The binder covers a mixed surface on its target, a DUF669 domain-containing protein: strands bearing lysines and an isoleucine, a neighbouring helix with a tryptophan, and a C-terminal tail with two phenylalanines. All structures and binding effects described here are computed predictions, not measurements.

Target sequence: MSDFENKEIGWDEEINNEGQDFEPLPAGAYEFTVASMERARFQGSEKMAACNMANLELLVTDKDGNERKVFDSLYLNTKAEWRLSQFFLSIGQKKKGEPLRPNWNEVPGSAGKVELIVNSYTDKNGNPKRNNKVSKYLPYEPKKFTAGNF

The starting design, a helical minibinder of 91 residues: DLLLLILLMIELAMEFVEEERQKRQQQQGQNQDQDFEDDEFLFYLSQFQDMRDYFKDNYEEIREQATEEQLQEYMQQFLDLLFDFLEFISQ

The two are predicted to dock like this:
């Protein structure tokens, strides 16, 4: 947390300091709703071809009942199909073992469960920062016992 | 008890993946692949988390019904994933 200077700001001075972000939620499972989804385009990298993507804003409720924003991106690429399947299983569109044609128009407002981790990074100013990141989406229906096979 | 051992090893693997992920994040890597490697760490983490959840959701059924051979099949599937992760981080 930065120390605050105590000096006068002139009427014409720019203001930029928006205060500290909230501490990240502890790692664990949380309920979420999708507040918004924006369709976008991923330009590609060495490991994943260019593809469409969905940028999600998730609202997660903390233990005190406050809503917290968590962001995630879903890539429409077969390399990322594992995460797409988790997401649609979580919000109840997909059933385990059945193919799905996603209904993207129903994604905003959908609810599910998500596992969050605490992500550490360095911002552009060299300061250590922490946020939450989605490690996985939790299924609407738990997987049933299958002898000797996950 | 092989069942408890597998569950313990899964929990340890999750901790190991997260430690390696955070260690890589703290190293001042500036290449374009930084976000990609994070996504691969998250993939492995999610796979181990699925195994943990599967065992916890089905613990009594596995304890009551799984044979020793079936428990070894669970162990082998876990070890295959762990070795894939170790290969990933050795690069």
């Amino acid at each position: 947390m930065s120390d605050f200077e105590n000096k006068e700001i002139g009427w014409d001075e720019e203001i930029n300091n928006e205060g500290q972000d909230f501490e990240p939620l502890p790692a664990g499972a949380y309920e979420f709703t999708v507040a918004s989804m924006e369709r976008a385009r991923f330009q590609g990298s060495e490991k994943m071809a260019a593809c469409n993507m969905a940028n999600l804003e998730l609202l997660v409720t903390d233990k005190d009942g406050n809503e917290r924003k968590v962001f995630d991106s879903l890539y429409l690429n077969t390399k990322a199909e594992w995460r797409l399947s988790q997401f649609f299983l979580s919000i109840g569109q997909k059933k385990k073992g059945e193919p799905l044609r996603p209904n993207w128009n129903e994604v905003p407002g959908s609810a599910g469960k998500v596992e969050l981790i605490v992500n550490s990074y360095t911002d552009k100013n060299g300061n250590p920062k922490r946020n939450n990141k989605v490690s996985k989406y939790l299924p609407y229906e738990p997987k049933k016992f299958t002898a000797g096979n996950f | 008890d092989l069942l408890l051992l597998i569950l313990l090893m899964i929990e340890l693997a999750m901790e190991f993946v997260e430690e390696e992920r955070q260690k890589r994040q703290q190293q001042q890597g500036q290449n374009q692949d930084q976000d990609f490697e994070d996504d691969e760490f998250l993939f492995y983490l999610s796979q181990f988390q699925d195994m943990r959840d599967y065992f916890k959701d089905n613990y009594e059924e596995i304890r009551e019904q799984a044979t020793e051979e079936q428990l070894q099949e669970y162990m082998q599937q876990f070890l295959d994933l762990l070795f894939d992760f170790l290969e990933f981080i050795s690069q």

The binder's second helix supplies most of the interface, while its third lies against the target's tail. Every replacement is made in the binder.

## Design 1: positions 21, 45 and 70

This design combines Arg21 to His, Leu45 to Asp and Gln70 to Lys, one in each helix. Arg21 hydrogen-bonds to target Asn119, Leu45 rests on target Ile117 and Ser135, and Gln70 meets target Ala147 and Gly148.

Once these are introduced, the predicted interaction weakens, and the starting design stays. No reliable binding arrangement emerges. A carboxylate facing nonpolar Ile117 is a plausible cause, though the three effects cannot be separated.

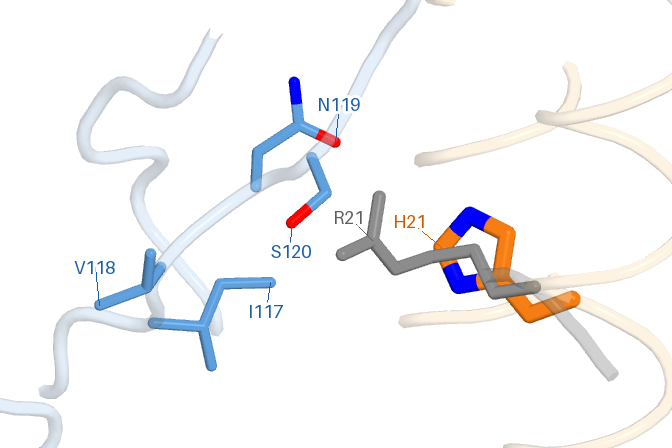
Arg21 to His, with the old side chain gray, the new one orange, and target Ile117, Val118, Asn119 and Ser120 blue. Dashes in these pictures mark polar contacts in a single prediction; only those that persist from model to model count as bonds in the text.

## Design 2: position 37

Glu37 to Asp shortens a second-helix residue with no lasting target contact. The computed verdict is neutral for binding, and the replacement is dropped. Asp37 reaches target Lys47, apparently to little benefit.

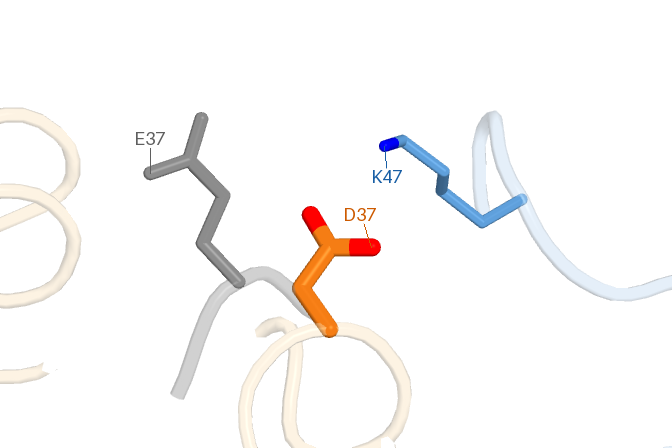
Glu37 to Asp beside target Lys47.

## Design 3: positions 33 and 50

Asp33 to Glu alters a loop residue without a regular partner, while Asp50 to Asn neutralizes a second-helix residue salt-bridged to target Lys136.

Predicted binding under this pair is impaired, and neither is kept. The binder cannot be placed with confidence. Loss of the salt bridge is the likelier explanation, although Glu33 may contribute.

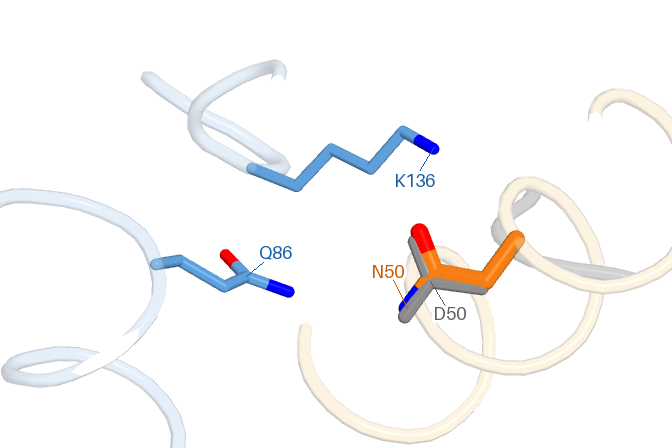
Asp50 to Asn, laid onto the earlier design's pose, with target Gln86 and Lys136.

## Design 4: positions 49 and 57

Gln49 to Arg and Asp57 to Ser both lie in the second helix. Gln49 touches target Glu115 and Lys136 and hydrogen-bonds to Ser135; Asp57 grazes target Pro142.

On balance, modelled binding is unaffected, and the pair is set aside. The binder shifts, and Arg49 forms a salt bridge with target Glu115 while binder Arg52 loses its own. One bridge may simply substitute for another.

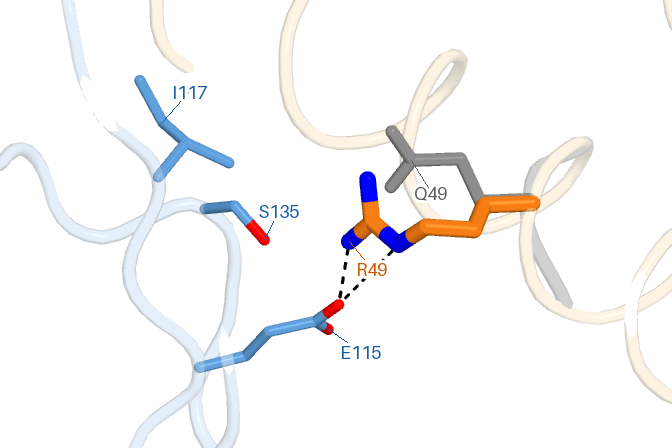
Gln49 to Arg, with the old binder laid onto the new pose, beside target Glu115, Ile117 and Ser135.

## Design 5: position 42

Leu42 to Phe enlarges a second-helix side chain lying against target Lys133 and Ser135. With the ring introduced, the predicted interaction persists about unaltered, so leucine stays.

Phe42 adds target Ile117 to those contacts, while polar contacts elsewhere rearrange. The site seems to accommodate extra nonpolar bulk without rewarding it.

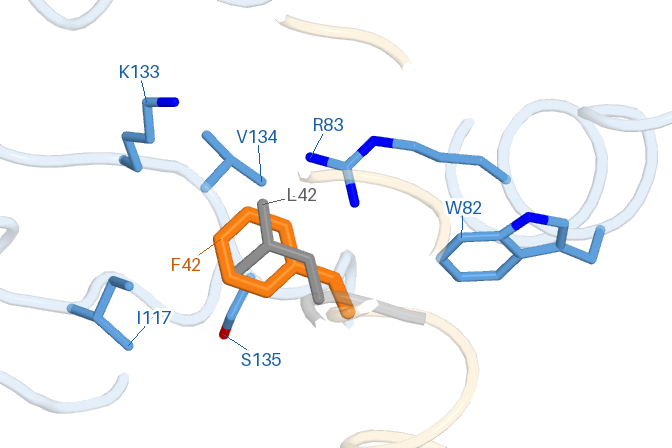
Leu42 to Phe among target Trp82, Arg83, Ile117, Lys133 and Ser135.

## Design 6: positions 35 and 43

Asp35 to Val and Phe43 to Tyr alter the early turns of the second helix. Asp35 has no persistent target contact, and Phe43 leans on target Trp82.

The predicted verdict is strongly stabilizing for binding, making this the best design so far. Val35 now meets target Tyr75, and Tyr43 remains on Trp82. Exchanging a charge for a nonpolar group beside an aromatic ring probably helps, but neither replacement is tested alone.

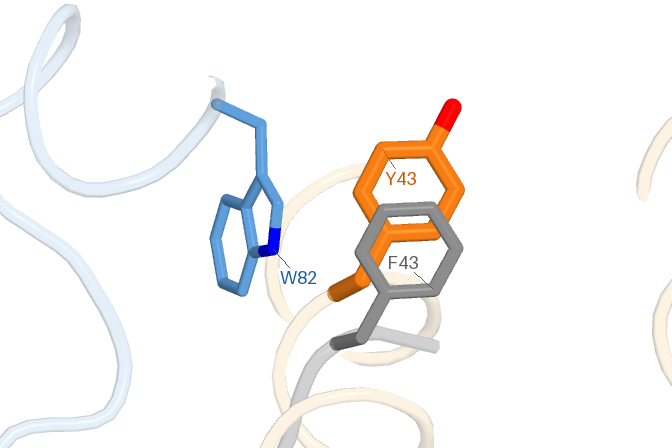
Phe43 to Tyr beside target Trp82.

## Design 7: positions 22, 25 and 74

Gln22 to Asn and Gln25 to Asn in the first helix accompany Tyr74 to Asp in the third. Gln22 hydrogen-bonds to target Asn119, which Gln25 only brushes. Tyr74 lies along target Gly148, Asn149 and Phe150 and hydrogen-bonds to the backbone of Thr146 and Gly148.

Modelled binding is severely impaired, and all three are discarded. No dependable pose is found. Removing an aromatic support for the target's tail may be costly in this version of the binder.

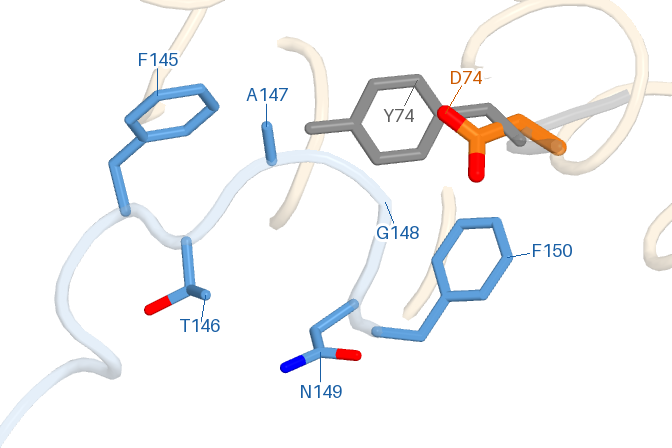
Tyr74 to Asp with target residues Phe145 through Phe150.

## Design 8: positions 39 and 66

Asp39 to Leu changes a second-helix residue that skims target Met48, Tyr75, Ala80 and Trp82. Ala66 to Tyr changes a loop residue with no stable target contact.

The upshot is improved predicted binding, and both are carried forward. Leu39 settles against target Met48, and Tyr66 reaches target Phe145 and Phe150. Either or both may help by burying nonpolar surface.

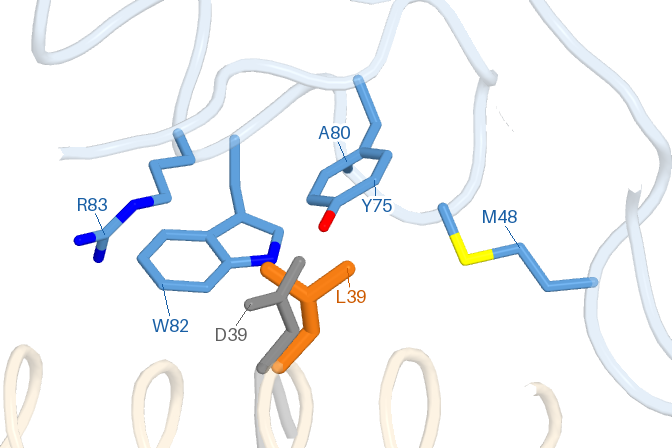
Asp39 to Leu among target Met48, Tyr75, Ala80, Trp82 and Arg83.

## Design 9: position 43

Tyr43 to Leu removes the ring that faces target Trp82. Once leucine is introduced, the computed interaction stays much the same, and tyrosine is retained.

Leu43 also contacts Trp82, suggesting that nonpolar contact here matters more than a ring or hydroxyl.

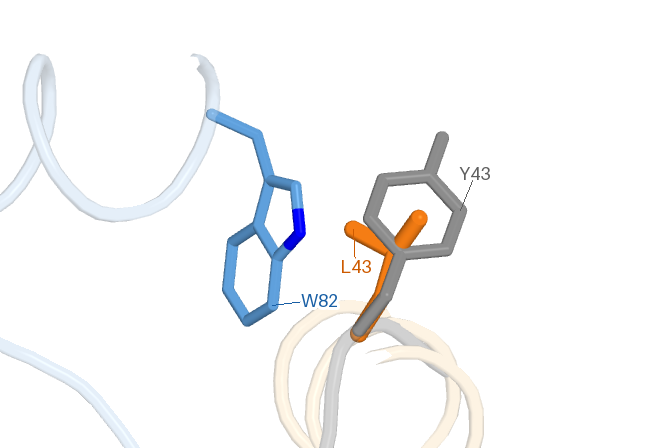
Tyr43 to Leu beside target Trp82.

## Design 10: position 61

Glu61 to Gln removes a charge that sits against target Phe145, late in the second helix. The change is predicted to stabilize binding and gives the best design so far.

Gln61 keeps the same partner, and binder Asp33 and Glu73 gain contacts with target Glu46 and Phe150, respectively. A neutral amide is probably easier than a carboxylate to shield from water beside a phenyl ring.

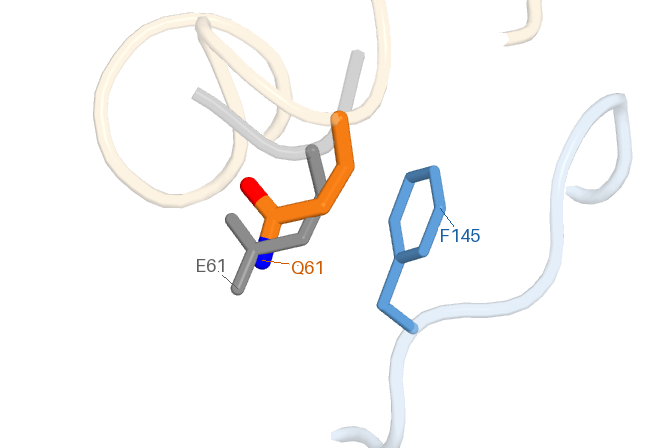
Glu61 to Gln beside target Phe145.

## Design 11: positions 22, 37 and 74

Gln22 to Asn, Glu37 to Asp and Tyr74 to Asp now come together. At this stage Gln22 touches target Ser120, Glu37 has no regular partner, and Tyr74 contacts only target Phe150.

Predicted binding is improved, and all three are kept. Asn22 and Asp37 lightly touch target Ser120 and Lys47, respectively, and Asp74 stays against Phe150. Binder Met51 regains Phe150, while binder Tyr54 moves its hydrogen bond from the backbone of target Thr146 to that of Gly148.

These contacts do not clearly explain the gain. The contrast with design 7 may arise because binder Tyr66 now supports the tail, making Tyr74 dispensable.

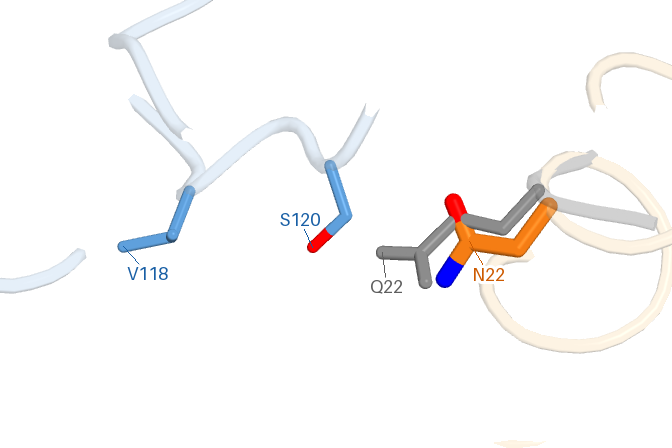
Gln22 to Asn near target Val118 and Ser120.

## Design 12: position 42

Leu42 to Asp puts a charge where leucine now rests on target Trp82. The net result is poorer predicted binding, so leucine remains.

Asp42 still touches Trp82 and forms salt bridges with target Arg83 and Lys133, but binder Asp38 loses its bridge to Lys133. Since phenylalanine is tolerated in design 5, the new bridges probably fail to repay the cost of burying a charge.

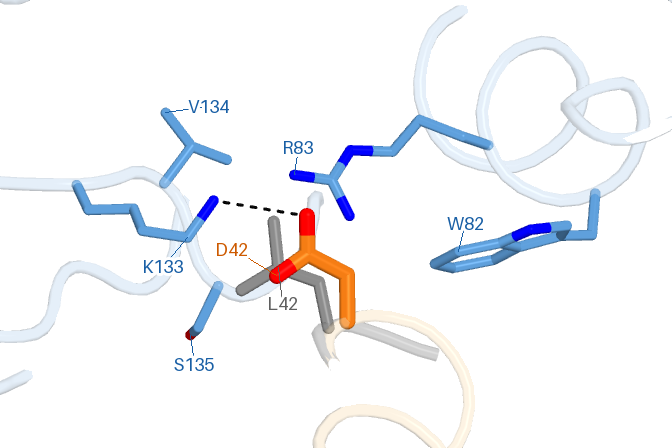
Leu42 to Asp among target Trp82, Arg83, Lys133, Val134 and Ser135.

## Design 13: positions 25 and 77

Gln25 to Asn shortens a residue grazing target Asn119 and Ser120, and Gln77 to Glu charges a third-helix residue touching target Phe150. With both introduced, the modelled interaction is essentially unaltered, and neither is adopted.

Asn25 still brushes Asn119, and Glu77 keeps Phe150, perhaps with its charge left in water.

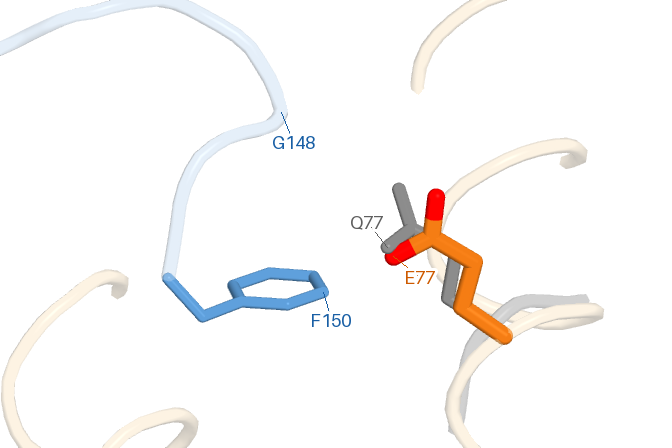
Gln77 to Glu beside target Gly148 and Phe150.

## Design 14: positions 14, 26 and 30

Met14 to Tyr, Gln26 to Glu and Gln30 to Glu alter first-helix residues without lasting target contacts. The computed verdict is destabilizing for binding, and the best design so far stands.

Only Glu26 reaches the target, just grazing Thr122. Elsewhere some contacts form, but binder Val35, Leu39 and Leu45 lose target Met48, Ala80 and Ile117, respectively. The effect seems indirect, and its origin is unclear.

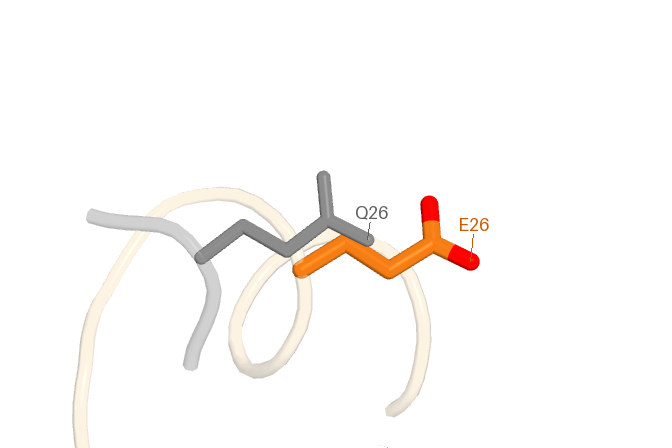
Gln26 to Glu, with no target residue near enough to be drawn.

## Design 15: positions 25 and 30

Gln25 to Asn is paired with Gln30 to Glu. Gln25 skims target Asn119 and Ser120, while Gln30 has no steady partner.

Predicted binding is preserved, and neither replacement is kept. Asn25 barely reaches Asn119 and Glu30 stays unengaged, consistent with peripheral positions.

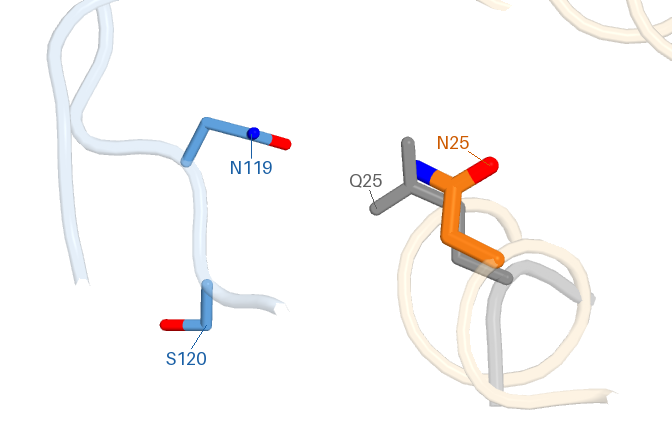
Gln25 to Asn near target Asn119 and Ser120.

## What the target asks of a binder

Design 11 is the best overall, with a confidently modelled interface and far better predicted binding than the start. It carries Gln22 to Asn, Asp35 to Val, Glu37 to Asp, Asp39 to Leu, Phe43 to Tyr, Glu61 to Gln, Ala66 to Tyr and Tyr74 to Asp.

Its sequence: DLLLLILLMIELAMEFVEEERNKRQQQQGQNQDQVFDDLEFLYYLSQFQDMRDYFKDNYEQIREQYTEEQLQEDMQQFLDLLFDFLEFISQ

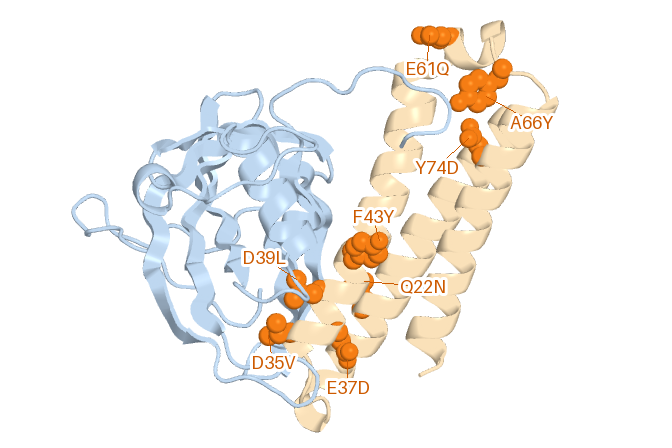
The final complex, with the target pale blue, the binder pale orange, and side chains that differ from the start as orange spheres.

The predictions favor nonpolar or aromatic side chains at binder positions 35, 39, 42, 43 and 45, covering target Met48, Tyr75, Trp82 and Ile117. Alongside them, binder Asp38, Asp50 and Asp53 complement target Lys133 and Lys136, and binder Arg52 pairs with target Glu115. Around the tail's Phe145 and Phe150, the favored binder offers aromatic Tyr54, Phe55 and Tyr66 and a neutral amide at position 61.

The predictions discourage aspartate at binder position 42 and, less certainly, aspartate at 45 or loss of the charge at 50. Removing binder Tyr74 appears risky unless the tail has other support, and even replacements outside the interface can lower predicted binding.